Biochemist: The target is a DUF3168 domain-containing protein from Shouchella.

Target sequence: MEHIDIINAIIKLIYKRTGLFVVPSGTVGDKPDYPYVSYTITSPYLAVHRGVEHEGMFSEQWECVVSLLFHVKNDALEAMGLSKAIAQYFKTQPAQQFLREHGIVWVSNDGFGNRDTFLTVSMERRHGFDVKLRTYETIQHTTASDFETIENIET

Starting nanobody: EVQLQASGGGLVQAGGSLRLSCAASGRTFSLYNDAWFRQAPGKEREFVTAIGYGGNVTSYTDSVKGRFTISRDNAKNTVYLEMNSLKPEDTAVYYCATVYIGDDGDLSDPSEISYWGQGTQVTVSS

Folding the sequences together gives this model.
Amino acid sequence: MEHIDIINAIIKLIYKRTGLFVVPSGTVGDKPDYPYVSYTITSPYLAVHRGVEHEGMFSEQWECVVSLLFHVKNDALEAMGLSKAIAQYFKTQPAQQFLREHGIVWVSNDGFGNRDTFLTVSMERRHGFDVKLRTYETIQHTTASDFETIENIET
Amino acid sequence: EVQLQASGGGLVQAGGSLRLSCAASGRTFSLYNDAWFRQAPGKEREFVTAIGYGGNVTSYTDSVKGRFTISRDNAKNTVYLEMNSLKPEDTAVYYCATVYIGDDGDLSDPSEISYWGQGTQVTVSS
């Protein structure tokens, strides 16, 4: 599971439920019209356990944290409500089933709060939260084949 | 309380056009997905189309695809249904409906709708 696959699943989940576009944080150039969502991967790799090696395969569960930021024009209560509404939706059975079908387990939502900056004019209001997601990854490697090939070359 | 007021119905000849409006009130802002349903005489209320809070059109029932267009004006808290190439089988009472975006309510299932508007009659003559 690559980070782009996790992000694409989140984008699809939010868009299907709400119609909100989700873009990378700090996007230069054209941004979506308000309201929209931005993301940042704040913790890209949290090992849950050291993983398991078996028959040329390495398997592990790992987690990442994605910070979601909700951008709304002129209405701080709407920004807060939108952040809360999406966080609630991630906890619903249909949302979690969608994530599981993509190999993703929702773990928790944390870090709720206002994300306005002193540079934000009265037109933009921002709220956000962090979502922690867990996935399972298996990496197949050809260590036995590579070792066997090296011996053949020497011979 | 969220209140939905549908308007714009009327009598029109086949092939004609109507524009329905659904104004939401009773709150500072709605975090809701919106839908249109219709009910023909002697029939159950059926799903027509839906639009998300962010402006995505989630679906159209097959019989209206290409003829009806849903749109939303967030500034006016109003949902529109533009109906073109109307047919006699489009004759029904049209209802607007809404579901909170934080819920898992299915917009196409009338039992999962949070709020209903009053109906507006659309009559299409042959």

Structural biologist: All structures and binding outcomes here are computed predictions, not measurements.

Biochemist: Numbering each chain sequentially, what does Phe29Glu + Ile101Val do to the starting nanobody, our template?

Structural biologist: It is predicted to destabilize the complex greatly. In the template, Phe29 of CDR1 rests against target Glu78, while Ile101 of CDR3 covers target Thr18 and Ala85 and hydrogen-bonds through its backbone to Arg17. The mutant cannot be placed reliably. Glutamate may repel Glu78 and valine offers less nonpolar surface, but their effects can't be separated.

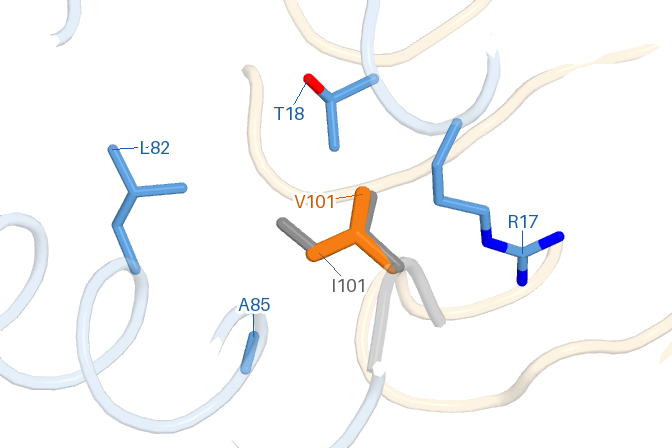
Ile101Val on the template's pose near target Arg17, Thr18 and Ala85, with the old side chain gray, the new orange and target residues blue. Only one of the repeated predictions is pictured each time, with dashes for its possible hydrogen bonds; the text goes by what most predictions agree on, which may be fewer bonds.

Biochemist: And Phe29Leu + Tyr100Arg?

Structural biologist: Computed binding goes down sharply, leaving no dependable pose. The template's Tyr100, in CDR3, lies on target Ala85 and hydrogen-bonds to Gln88, with its backbone bonded to Arg17. Arginine would bring positive charge near Arg17, though losing either aromatic ring could also matter.

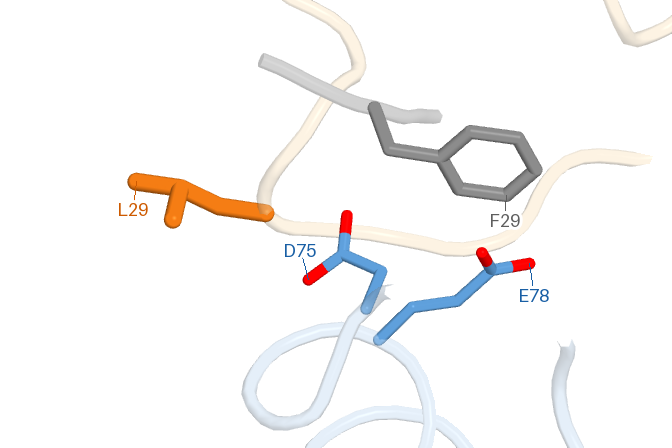
Phe29Leu on the template's pose, beside target Asp75 and Glu78.

Biochemist: What about Tyr53Glu + Gly105Lys?

Structural biologist: Predicted binding is about the same, so the template stays. Its Tyr53, in CDR2, nestles among target Leu20, Pro35 and Leu82 and hydrogen-bonds to Glu78, while its Gly105 backbone bonds to target Arg17. The mutant docks differently: its Glu53 hydrogen-bonds to target Asn8, and its Lys105 has no lasting partner. The tie therefore doesn't show that the original site accepts these charges.

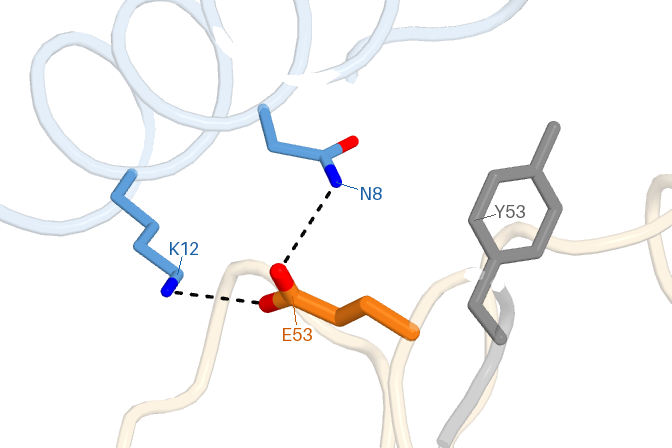
Tyr53Glu near target Asn8 and Lys12, with the template overlaid on the mutant's pose.

Biochemist: How does Asn56Arg + Glu112Asp fare?

Structural biologist: It is expected to be a weaker binder. The template's Asn56, in CDR2, touches target Tyr15 and hydrogen-bonds to the Gly19 backbone. Arginine instead forms a salt bridge with target Asp5 in a different pose, so a new charge pair need not mean a gain. Binder position 112, in CDR3, makes no persistent contact either way.

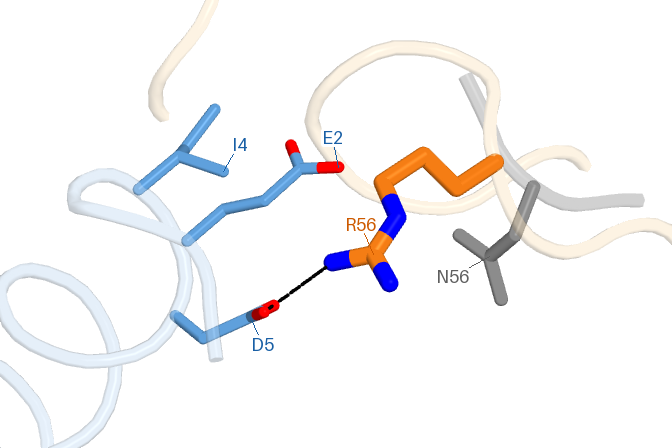
Asn56Arg near target Glu2, Ile4 and Asp5, with the template overlaid on the mutant's pose.

Biochemist: And Tyr53Phe + Asp104Ile?

Structural biologist: The calculation strongly disfavors it and finds no convincing arrangement. Phenylalanine lacks the hydroxyl that presumably bonds to target Glu78. Isoleucine replaces a CDR3 acid lying against target Thr92 and Pro94 with a branched hydrocarbon. Either mutation could be responsible.

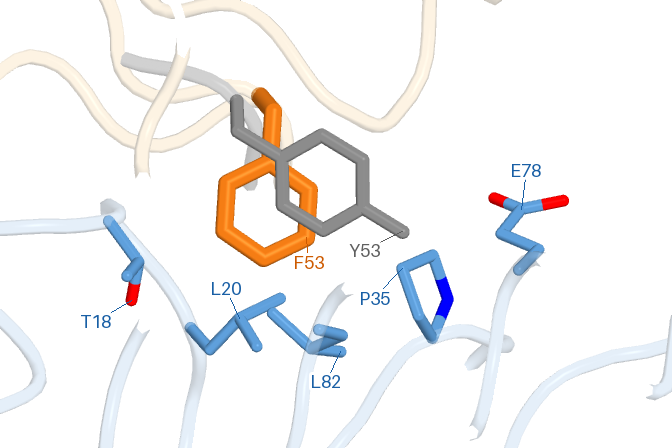
Tyr53Phe among target Leu20, Pro35, Glu78 and Leu82.

Biochemist: What happens with Val57Arg + Asp104Asn?

Structural biologist: Computed binding goes up, and this becomes the template. Binder Val57, in CDR2, had no regular partner, but arginine lies along target Tyr15 and Lys16 and makes a backbone hydrogen bond to Tyr15. Binder Asn56 also gains one to Tyr15, while losing its packing there and on Gly19. In CDR3, Asn104 leaves target Thr92 and Pro94 and merely brushes Arg17, and binder Tyr100 loses its bond to Arg17. The CDR2 gains plausibly outweigh the losses.

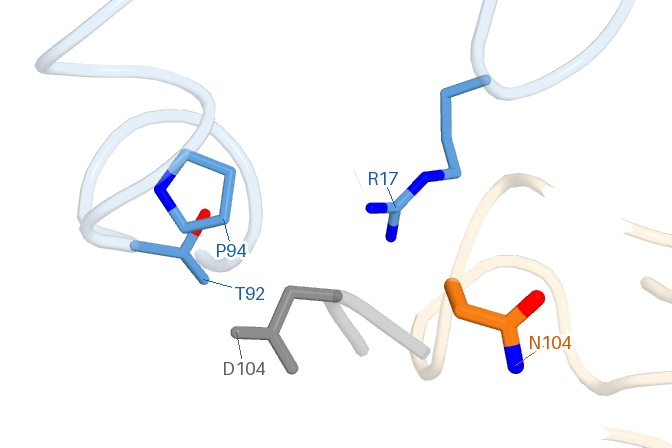
Asp104Asn with target Arg17, Thr92 and Pro94.

Biochemist: How about Asn56Trp + Arg57Trp?

Structural biologist: That is expected to be a much weaker binder, with no trustworthy pose. The template's pair hydrogen-bonds to target Tyr15 and Gly19 and touches Lys16 and Phe21. Adjacent tryptophans may be too bulky to let CDR2 lie that close.

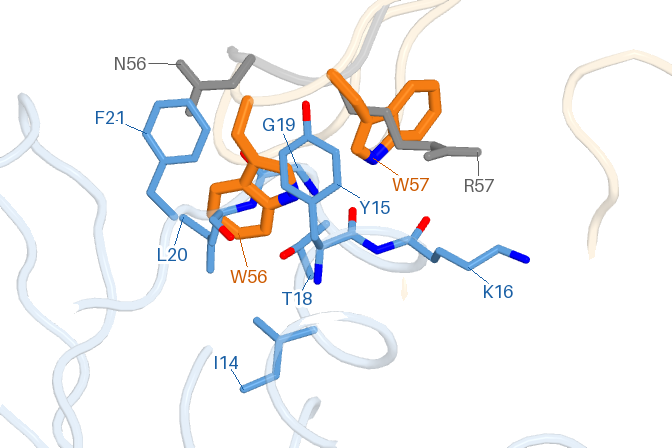
Asn56Trp + Arg57Trp on the template's pose, by target Tyr15, Lys16, Gly19 and Phe21.

Biochemist: And Leu31Arg + Asn33Thr, in CDR1?

Structural biologist: The pair is predicted to destabilize the complex severely, and its placement is uncertain. The template's Leu31 sits on target Gly81 and Leu82, a nonpolar patch probably ill suited to arginine. Its Asn33 hydrogen-bonds to the target Arg17 backbone, which the shorter threonine might not reach.

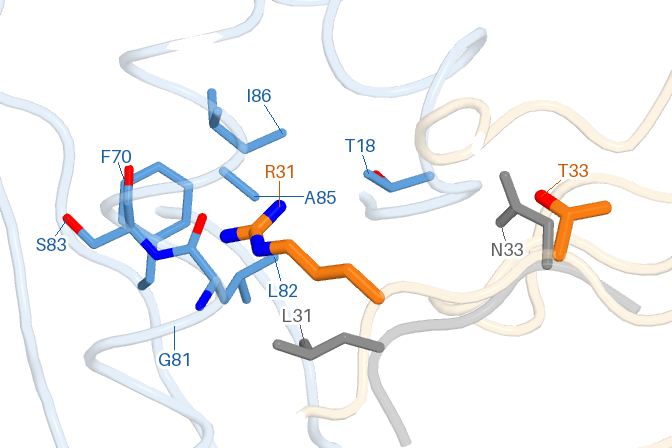
Leu31Arg + Asn33Thr on the template's pose, near target Thr18, Gly81 and Leu82.

Biochemist: What does Ser30Leu + Gly55Ser do?

Structural biologist: Computed binding falls steeply, and no clear pose emerges. The template's Ser30 in CDR1 and Gly55 in CDR2 only graze target Glu78 and Gly19, respectively, so contacts don't explain this. Perhaps CDR2 needs a backbone shape that glycine adopts most easily.

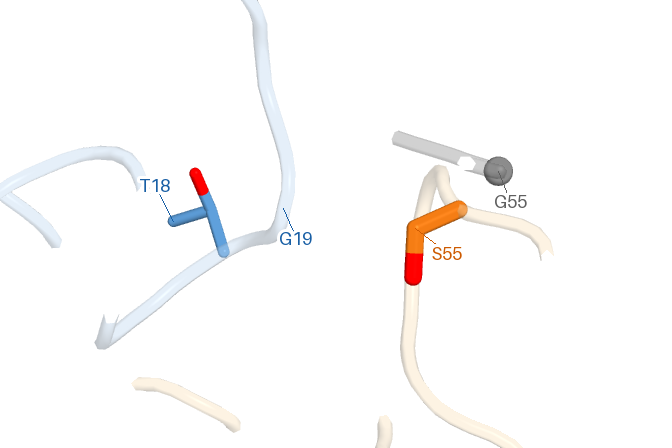
Gly55Ser beside target Thr18 and Gly19.

Biochemist: And Arg57Trp + Ile101Pro?

Structural biologist: It is heavily disfavored by the calculation, without a reliable pose. Proline removes a backbone NH and restricts the loop, which could disturb binder Ile101's bond to target Arg17 and its fit on Thr18 and Ala85. Tryptophan again replaces the arginine along target Tyr15 and Lys16, so proline can't take all the blame.

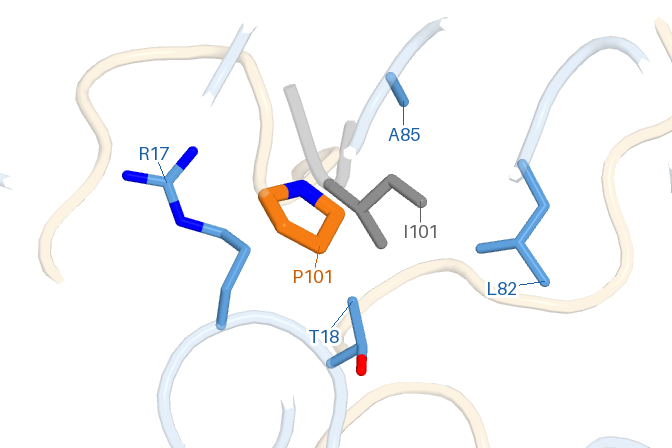
Ile101Pro on the template's pose, near target Arg17, Thr18 and Ala85.

Biochemist: What about Arg57Val + Asn104Glu?

Structural biologist: This is predicted to stabilize the complex and becomes the template. The restored Val57 only skims target Tyr15, but Glu104 reaches target Thr92 and Pro94, which asparagine had left. Binder Asn56 settles back on target Tyr15 and Gly19, and binder Tyr100 recovers its bond to Arg17. The only net mutation from the start is now Asp104Glu, so glutamate is favored over aspartate here, perhaps for its longer reach.

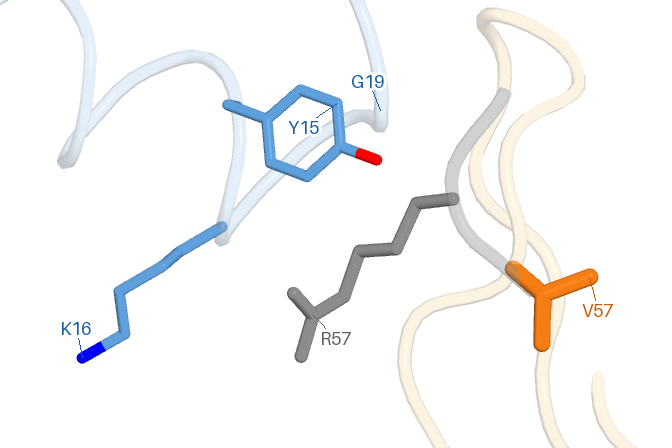
Arg57Val with target Tyr15, Lys16 and Gly19.

Biochemist: How does Asn56Gly + Glu104Gly compare?

Structural biologist: Computed binding is essentially unchanged, and the template stays. Binder Gly56 trades asparagine's contacts with target Tyr15, Gly19 and Phe21 for a backbone hydrogen bond to Tyr15. Binder Gly104 has only glancing contact with target Arg17, Tyr89, Thr92 and Pro94. Neither side chain seems indispensable, at least when both go together.

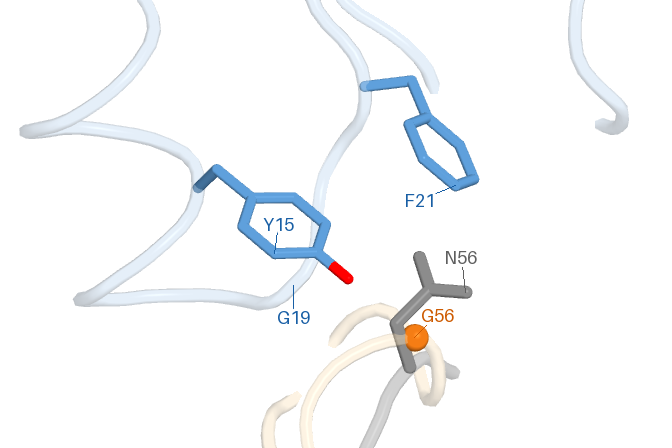
Asn56Gly near target Tyr15, Gly19 and Phe21.

Biochemist: And Asn33Arg + Gly54Ala?

Structural biologist: A far weaker binder is expected, with no settled pose. The template's Asn33 and Gly54 hydrogen-bond to the target backbone at Arg17 and Thr18, respectively. Such a close approach may leave little room for a long arginine or even an added methyl group.

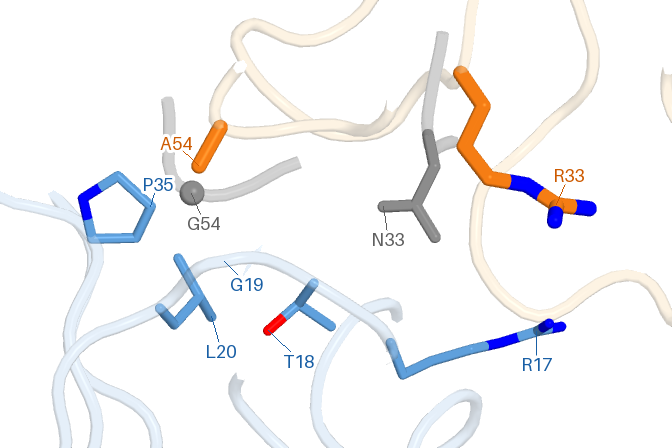
Asn33Arg + Gly54Ala with target Arg17, Thr18 and Gly19.

Biochemist: What comes of Gly52Leu + Asp103Ser?

Structural biologist: The calculation favors it, making it the template. In CDR2, Gly52 hardly reached target Thr18, whereas leucine rests on Thr18 and Gly19, although binder Asn56 loses its packing on target Tyr15, Gly19 and Phe21. In CDR3, Ser103 keeps the backbone bond to target Arg17. Leucine plausibly fills spare space, but removing the charge at 103 may contribute too.

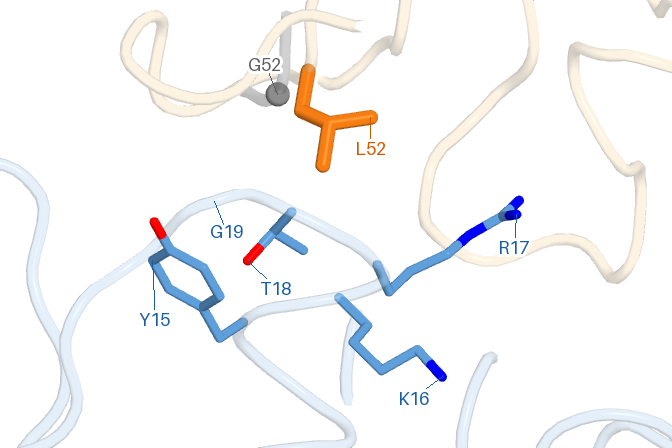
Gly52Leu beside target Arg17, Thr18 and Gly19.

Biochemist: And Phe29Met + Gly102Tyr?

Structural biologist: Computed binding goes down a long way. The template's Phe29 touches target Asp75, Leu77 and Glu78, and methionine exchanges Asp75 for Gly81. In CDR3, Gly102 bonds backbone to backbone with target Tyr89, whereas tyrosine only leans on it. Binder Asn56 gains contact with target Tyr15 and Gly19 as binder Val57 loses it, and binder Tyr100 loses its bond to Arg17. The lost backbone bonds may be the main cost, though neither mutation is isolated.

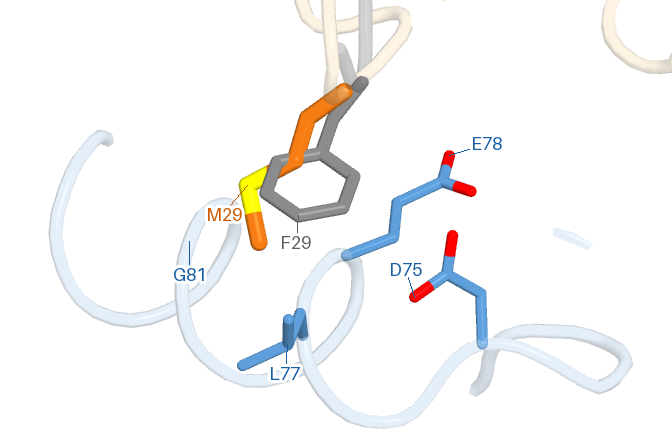
Phe29Met among target Asp75, Leu77, Glu78 and Gly81.

Biochemist: What about Leu52Ile + Glu104Gln?

Structural biologist: It is predicted to destabilize the complex. Isoleucine still meets target Thr18 and Gly19, and glutamine still meets Thr92 and Pro94. Binder Tyr53 gains packing against Thr18, while binder Val57 loses it against Gly19. These small shifts don't explain the decline.

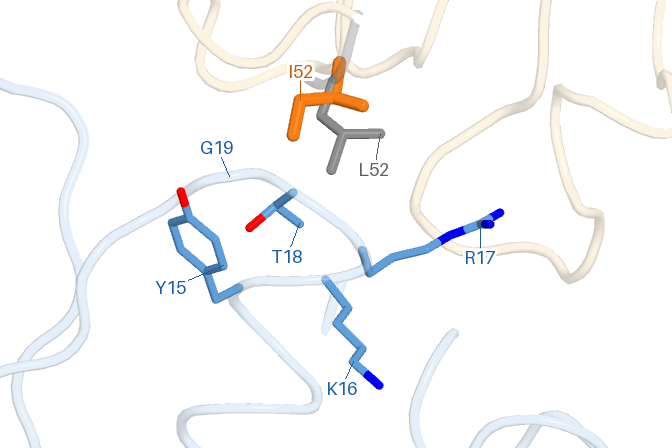
Leu52Ile beside target Arg17, Thr18 and Gly19.

Biochemist: Which design comes out best overall?

Structural biologist: The one carrying Gly52Leu + Asp103Ser + Asp104Glu, expected to be a much stronger binder than the start, with a confidently modelled interface.

Final sequence: EVQLQASGGGLVQAGGSLRLSCAASGRTFSLYNDAWFRQAPGKEREFVTAILYGGNVTSYTDSVKGRFTISRDNAKNTVYLEMNSLKPEDTAVYYCATVYIGSEGDLSDPSEISYWGQGTQVTVSS

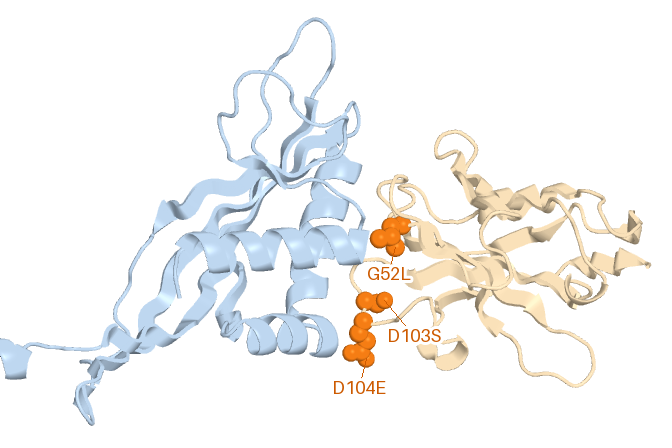
The whole final complex, with the target pale blue, the binder pale orange and the side chains of Gly52Leu + Asp103Ser + Asp104Glu as orange spheres.

Biochemist: So what does this target want from a binder?

Structural biologist: The predictions favor close backbone contact surrounded by nonpolar packing. Target Arg17 is central, bonding to binder Asn33 and to the CDR3 backbone at 100, 101, 103 and 105. Glycine appears to suit binder positions 54 and 102, which meet the target backbone at Thr18 and Tyr89.

Around these, the favored binder keeps Phe29 against target Glu78, and tyrosines at 53 and 100 that both pack and hydrogen-bond, to target Glu78 and Gln88. Its aliphatic Leu31, Leu52 and Ile101 cover target Gly81, Leu82, Thr18, Gly19 and Ala85. At binder 104, glutamate is preferred to aspartate beside target Thr92 and Pro94, though this position, like 56 and 57, allows some variation.

Because the mutations came in pairs, the cautions are tentative. The predictions argue against adding charge to CDR1, crowding 56 and 57 with tryptophan, replacing the binder's glycines at 54, 55 and 102, or putting proline at 101.